# A helical minibinder against a bacterial pyrophosphokinase

## The starting interface

The starting design was a 67-residue minibinder that laid two helices against 2-amino-4-hydroxy-6-hydroxymethyldihydropteridine pyrophosphokinase from Ereboglobus. All structures here were predicted, and every verdict on binding was computed from them rather than measured.

Target sequence: MSGCVAYISAGSNLGDREATLRGALRALGDAADVRVDAVSVIYETDPVGGVEQPAYLNLAARLGVGRSVSPEALLGEMQRIEHAFGRRRENEVRWGPRTLDLDLLLFGDVERASETLALPHPRMWERAFVLIPLREVAEVGLLGKLDQLSMTDPSVRLFSVNTRGWGGAGGR

Starting binder sequence: SEEELRKDLQILLKSIAFKAEILIENMAEAKKKGTFTKEAAENFREIGEHHFELDIPTLEEILEKHR

On binder helix 1, D8, I11 and S15 rested on the target helix bearing V140, L143 and G144. Binder F18 lay against target I132, R135 and M151, and binder I22 and N26 met the strand residue L158. Helix 2 reached that same leucine with I47, faced target E136 with H51 and L54, and approached target R164 with H50 and E53.

## The target strands and their neighbors

The first mutant, I47A/H51E, was predicted to lose a great deal of affinity. The small A47 still touched target L158 and also met V161, but E51 exchanged a hydrogen bond to target E136 for a close approach of two negative charges. Repulsion was a plausible cause, although the loss of bulk at position 47 could also have contributed.

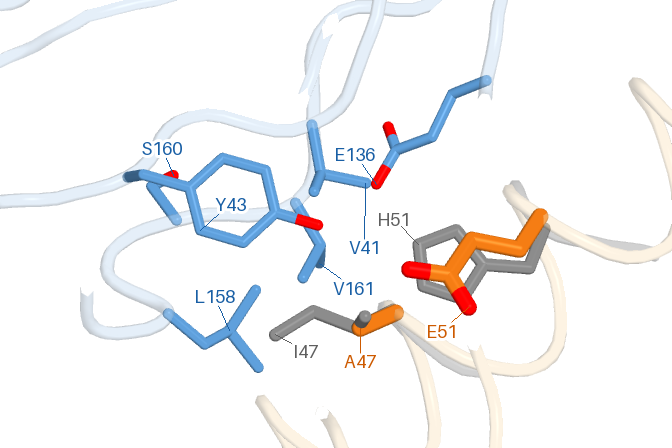
I47A/H51E near target E136, L158 and V161, with old side chains in gray, new ones in orange and target residues in blue. Dashes in these pictures mark polar contacts in a single prediction; only those that persist from model to model count as bonds in the text.

I22A made the binder looser in the predictions. Isoleucine had rested against target L158, which alanine scarcely reached. Binder I47 also lost contact with L158, and N26 lost its hydrogen bond to that residue's backbone, suggesting that bulk at position 22 helped seat the neighboring residues.

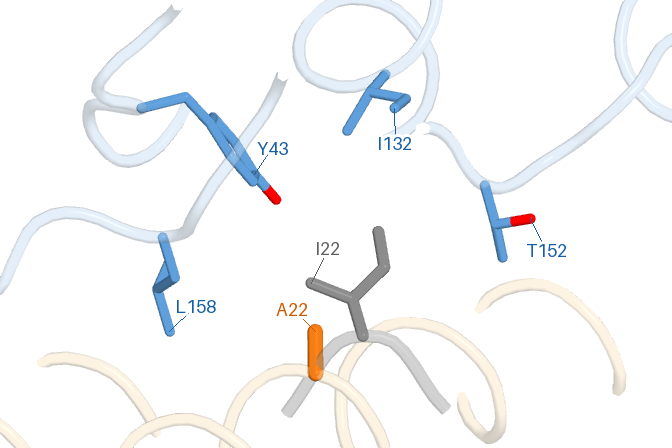
I22A with target Y43, I132, T152 and L158.

Against the target, the H50V form was predicted to perform better, and it became the best design so far. Histidine had hydrogen-bonded to target T163 and the backbone of V39. Valine gave up those bonds, kept contact with V41 and R164, and added V161. A compact nonpolar group apparently suited these target valines better than a polar ring did.

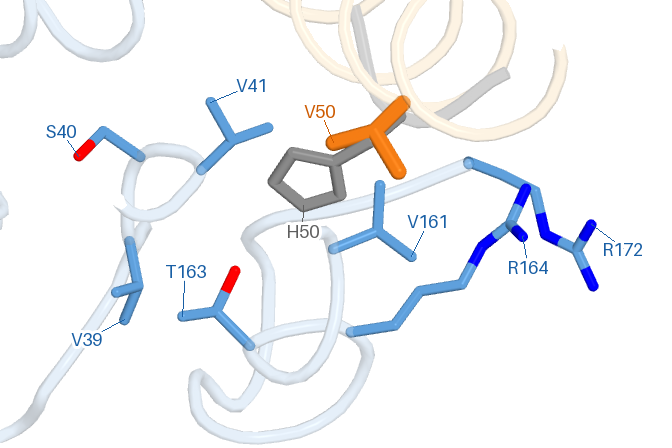
H50V among target V39, V41, V161, T163 and R164.

## Polar positions around the interface

The E29A mutant was expected to keep the affinity of the best design so far, and was not carried forward. Neither glutamate nor alanine at this helix 1 position made a lasting contact with the target, so there was probably little to gain or lose.

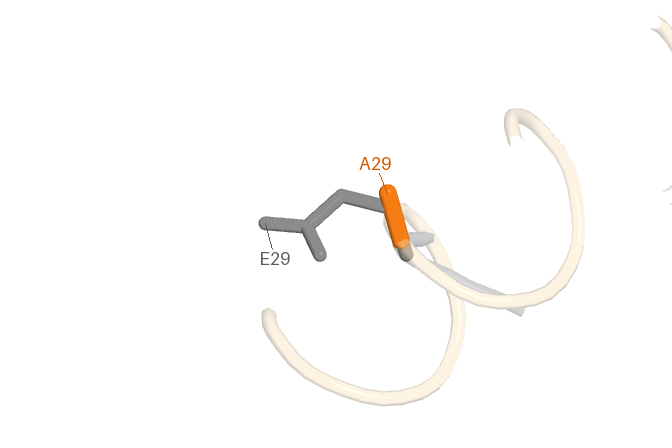
E29A, with no target residue close enough to be drawn.

S15D left the modeled binding neither tighter nor looser, so serine stayed. Aspartate preserved the contact with target L143 and added a salt bridge to R135. An ion pair must repay the cost of stripping water from both charges, and this one may only have broken even.

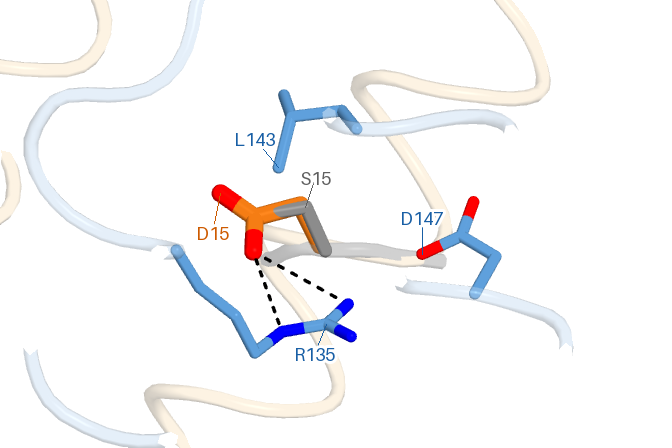
S15D with target R135, L143 and D147.

The D8F form performed far worse in the predictions. Aspartate, near the start of helix 1, had lain against target V140. With phenylalanine the complex could not be placed reliably, so no particular contact could be blamed. Offering a hydrophobic ring to a hydrophobic neighbor was evidently not enough.

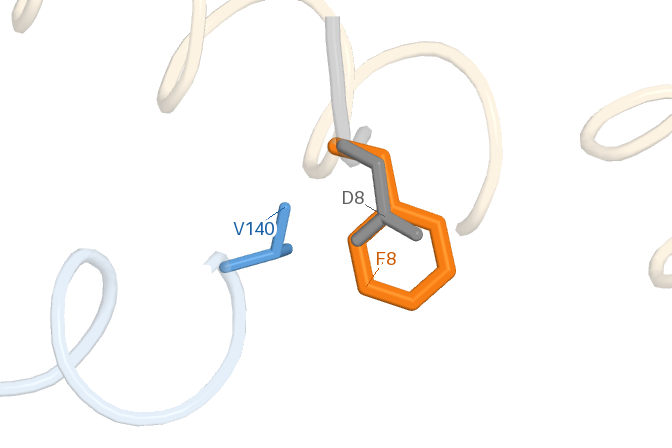
D8F beside target V140.

The E49Q mutant was predicted to lose affinity. Glutamate on helix 2 had formed a salt bridge with the target loop residue R164, whereas glutamine merely leaned against it. Since the two side chains are nearly the same shape, the missing charge was the likely cause.

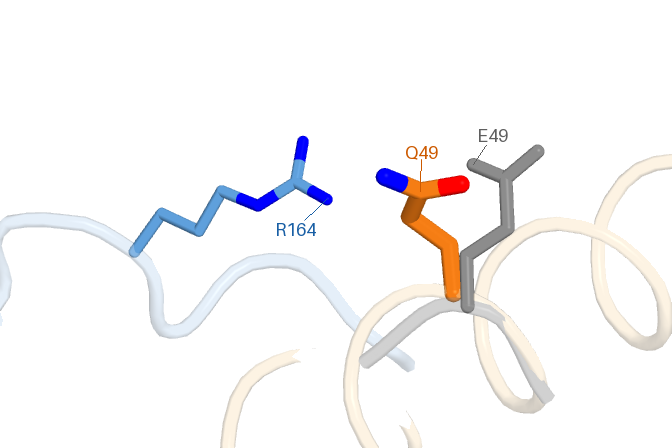
E49Q beside target R164.

## The middle of the binding face

I22L/A41R/L54Q made the binder tighter in the models and became the best design so far. L22 kept isoleucine's contacts with target T152 and L158 and also reached Y43. Q54 hydrogen-bonded to target E136, giving that carboxylate a polar partner where leucine had only touched it. Position 41 stayed clear of the target before and after.

Elsewhere, binder E61 traded a salt bridge with target R62 for a hydrogen bond to the V140 backbone, close to the like-charged E139. Binder E49 and E53 lost their salt bridges to R164. The gain belonged to the set, since none of these replacements was tried alone.

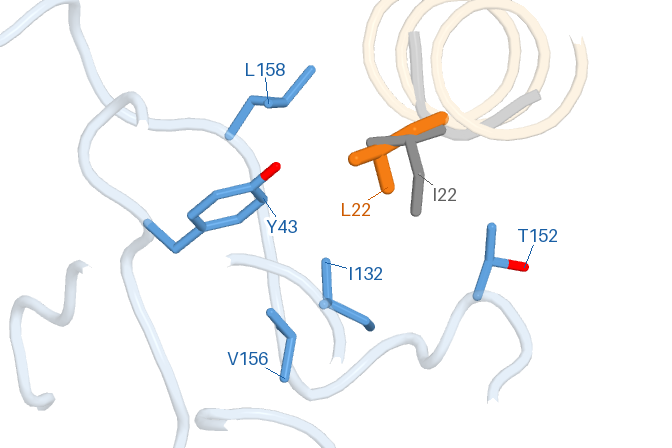
I22L with target Y43, I132, T152, V156 and L158.

Against the target, the S15Q/E46Y/H51W form was predicted to perform worse than this new best. Q15 hydrogen-bonded to target R135, and Y46 exchanged a salt bridge with R164 for a hydrogen bond to N162. W51 kept a bond to E136 while spreading onto V41 and L158. However, binder L22 lost Y43 and L158, and L23 also lost L158. The larger side chains may have gained their contacts at the expense of existing packing.

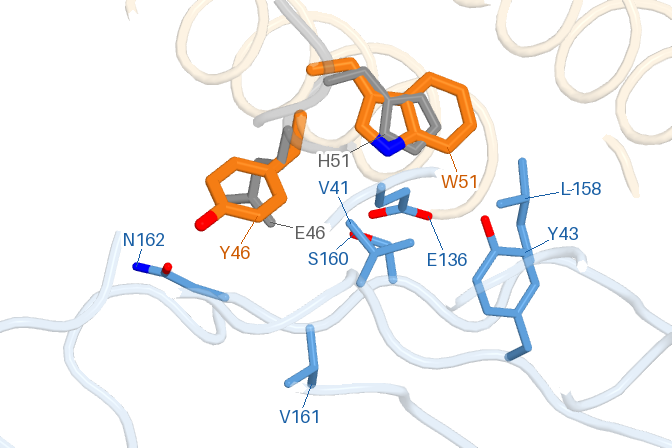
H51W and E46Y near target V41, E136, L158 and N162.

The L22V/E46Y mutant suffered a large loss of predicted affinity. Valine still touched target L158 but fell short of Y43 and T152, while tyrosine lay against R164 without glutamate's salt bridge. Binder I47 also lost V41 and S160. The shortening at position 22 echoed I22A, although the tyrosine may have shared responsibility.

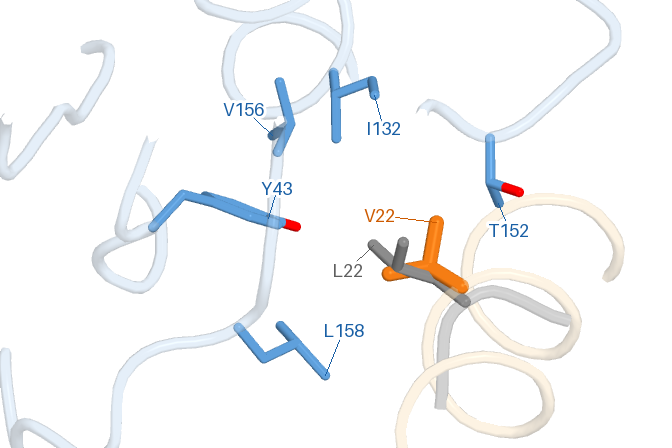
L22V with target Y43, T152 and L158.

I11L/E21H/N43H made the computed binding looser. L11 kept target V140 and G144 but exchanged L143 for D147, a less natural partner for a hydrocarbon side chain. Position 21 only grazed T152 in either form, and H43 preserved asparagine's hydrogen bond to the F159 backbone. Binder L22 and I47 also lost some packing, and no single replacement could be held responsible.

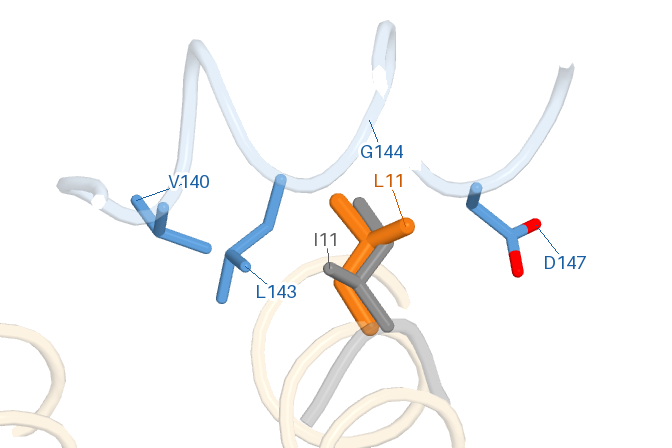
I11L with target V140, L143, G144 and D147.

The E25Q/H51F form performed far worse in the models. Glutamate had hydrogen-bonded to target T152 and histidine to E136, but neither new residue held a contact with the target. Phenylalanine has no donor to offer a carboxylate. Packing by binder I11, L22 and I47 also thinned, suggesting a disturbance across both helices.

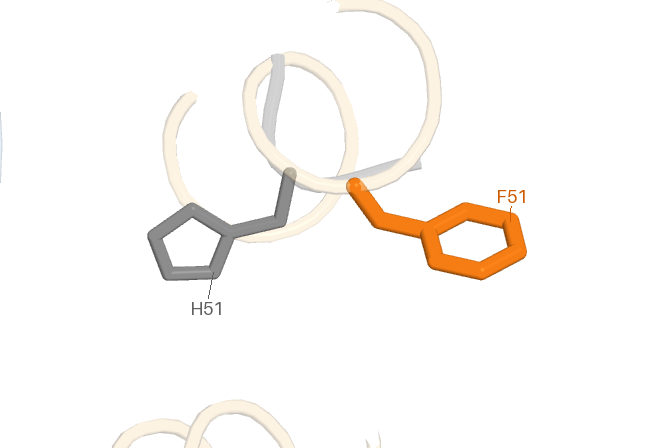
H51F, with the old binder laid onto the new pose and no target residue close enough to be drawn.

The F18I/Q54M mutant was expected to lose affinity. Phenylalanine had spanned target I132, R135, M151 and T152, of which isoleucine retained only R135 and M151. Methionine touched S40 and E136 but gave up glutamine's hydrogen bond to the latter. Either the smaller hydrophobic surface or the lost polar partner could have accounted for the decline.

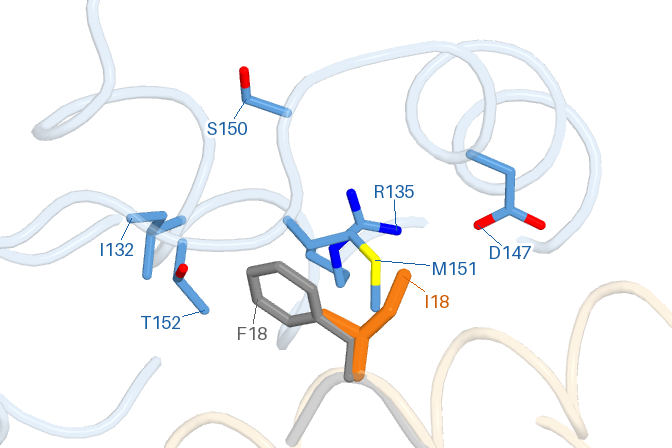
F18I with target I132, R135, M151 and T152.

## Along helix 1 and across to helix 2

S15D/P57A made the binder tighter in the predictions and became the best design so far. Aspartate again paired with target R135 and touched L143, though it also lay near the negative D147. Neither P57 nor A57 had a lasting target contact. Proline disrupts helical hydrogen bonding, so alanine may have steadied helix 2. That would fit the earlier neutral result for S15D, but the background had changed and P57A was never tried alone.

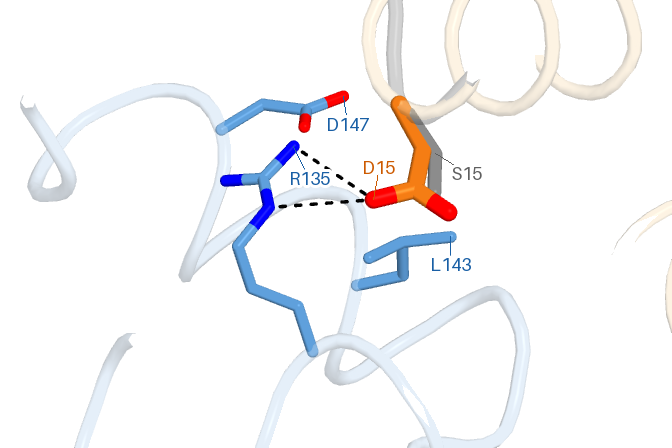
S15D with target R135, L143 and D147.

Against the target, the D8S/E21R form was predicted to perform on a par with the best design so far, and was not kept. Serine only brushed target V140, where aspartate had made fuller contact, and position 21 remained at the fringe of T152. Tolerance of both a smaller residue and a charge reversal suggested that these side chains contributed little.

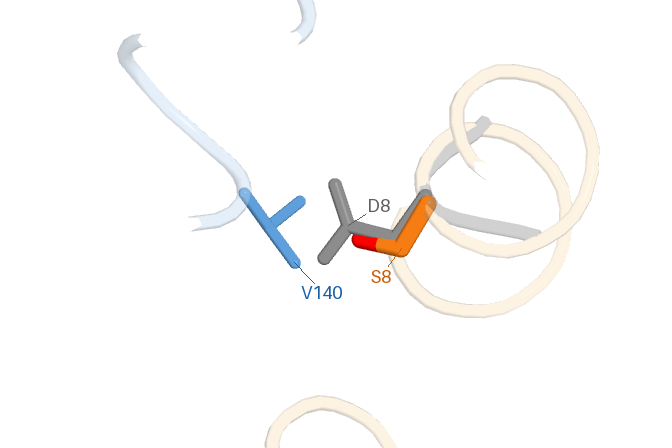
D8S beside target V140.

The I11V/D15N mutant was expected to keep the same affinity, and it too was set aside. Valine, branched near the backbone like isoleucine, retained target V140, L143 and G144. Asparagine replaced the salt bridge with hydrogen bonds to R135 and its backbone, and removed the like-charge approach to D147. A charge at position 15 therefore seemed dispensable.

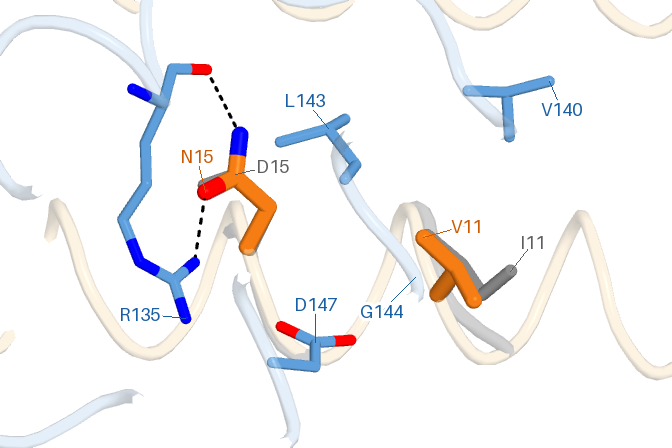
I11V/D15N with target R135, V140, L143, G144 and D147.

L22A/E61D made the modeled binding much looser. Alanine lost target Y43 and T152 and hardly reached L158. The shorter D61 left E139 and V140, forfeiting the backbone hydrogen bond, and only skimmed R62. Binder F18 also lost I132, and E25 lost T152. The result agreed with the other truncations at position 22, though E61D may have added to the damage.

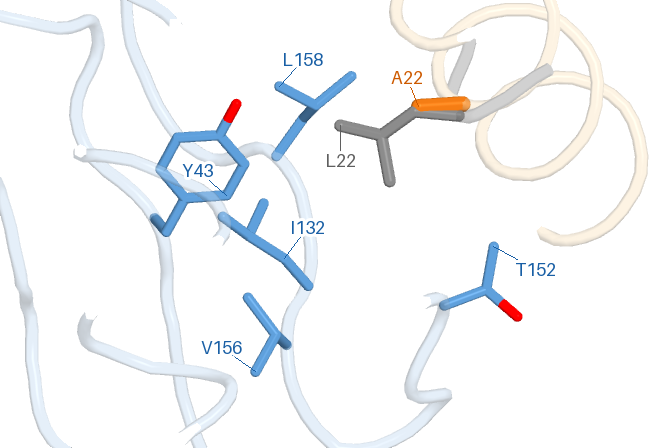
L22A with target Y43, T152 and L158.

The D8F/N26F/N43Q form performed far worse in the predictions. F8 lay against target V140, while binder I11 lost that contact. F26 touched L158 and S160 but could not reproduce asparagine's hydrogen bond to the L158 backbone, and Q43 bonded to S160 instead of the F159 backbone. Losing these bonds to the strand probably hurt, but D8F had already been very damaging alone.

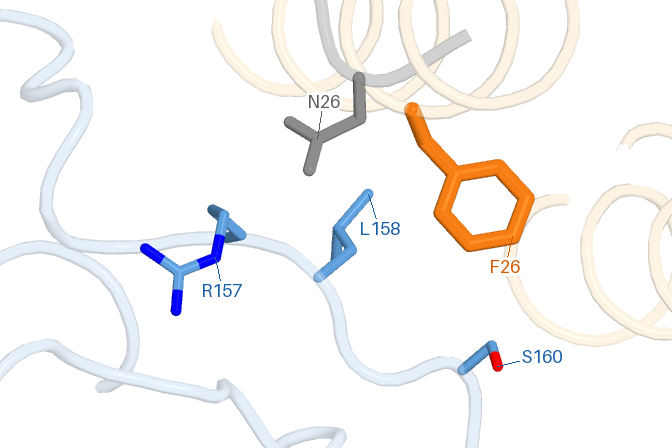
N26F with target R157, L158 and S160.

## The complete interface

The best design overall carried S15D, I22L, A41R, H50V, L54Q and P57A. It was predicted to bind far better than the starting design, and its interface was modeled with confidence.

Final binder sequence: SEEELRKDLQILLKDIAFKAELLIENMAEAKKKGTFTKEARENFREIGEVHFEQDIATLEEILEKHR

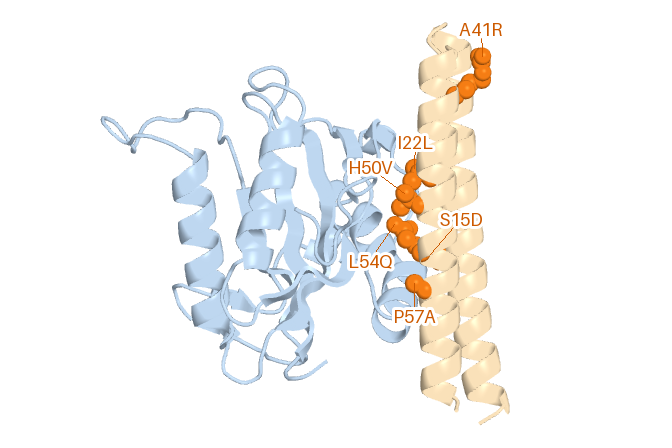
The whole final complex, with the target in pale blue, the binder in pale orange and side chains that differ from the start as orange spheres.

## What the predictions favored against this target

The predictions favored a well-filled hydrophobic center. Binder position 22 needed a large aliphatic residue, with leucine reaching target Y43, T152 and L158, and every mutant that shortened it fared worse. The best design kept F18 over target I132 and M151, and I47 on L158. At position 11, isoleucine or valine covered target V140, L143 and G144. The clearest single gain came from valine at position 50, beside target V41 and V161.

Around that center, the models favored matched polar partners. Binder H51 and Q54 hydrogen-bonded to target E136, N26 and N43 to the strand backbone at L158 and F159, and E25 to T152. These preferences rested on combined replacements and were less certain individually. An acid at binder position 49 was preferred opposite target R164, and both E49 and E53 paired with that arginine in the final model. Position 15, beside target R135, accepted serine, aspartate or asparagine, and alanine at position 57 may have helped through the helix itself.

The predictions argued against phenylalanine at position 8 and small residues at position 22. More tentatively, they disfavored an acid or a bulky aromatic at position 51 and tyrosine at position 46. Added contacts were no guarantee of better predicted binding, particularly when the packing around target L158 gave way.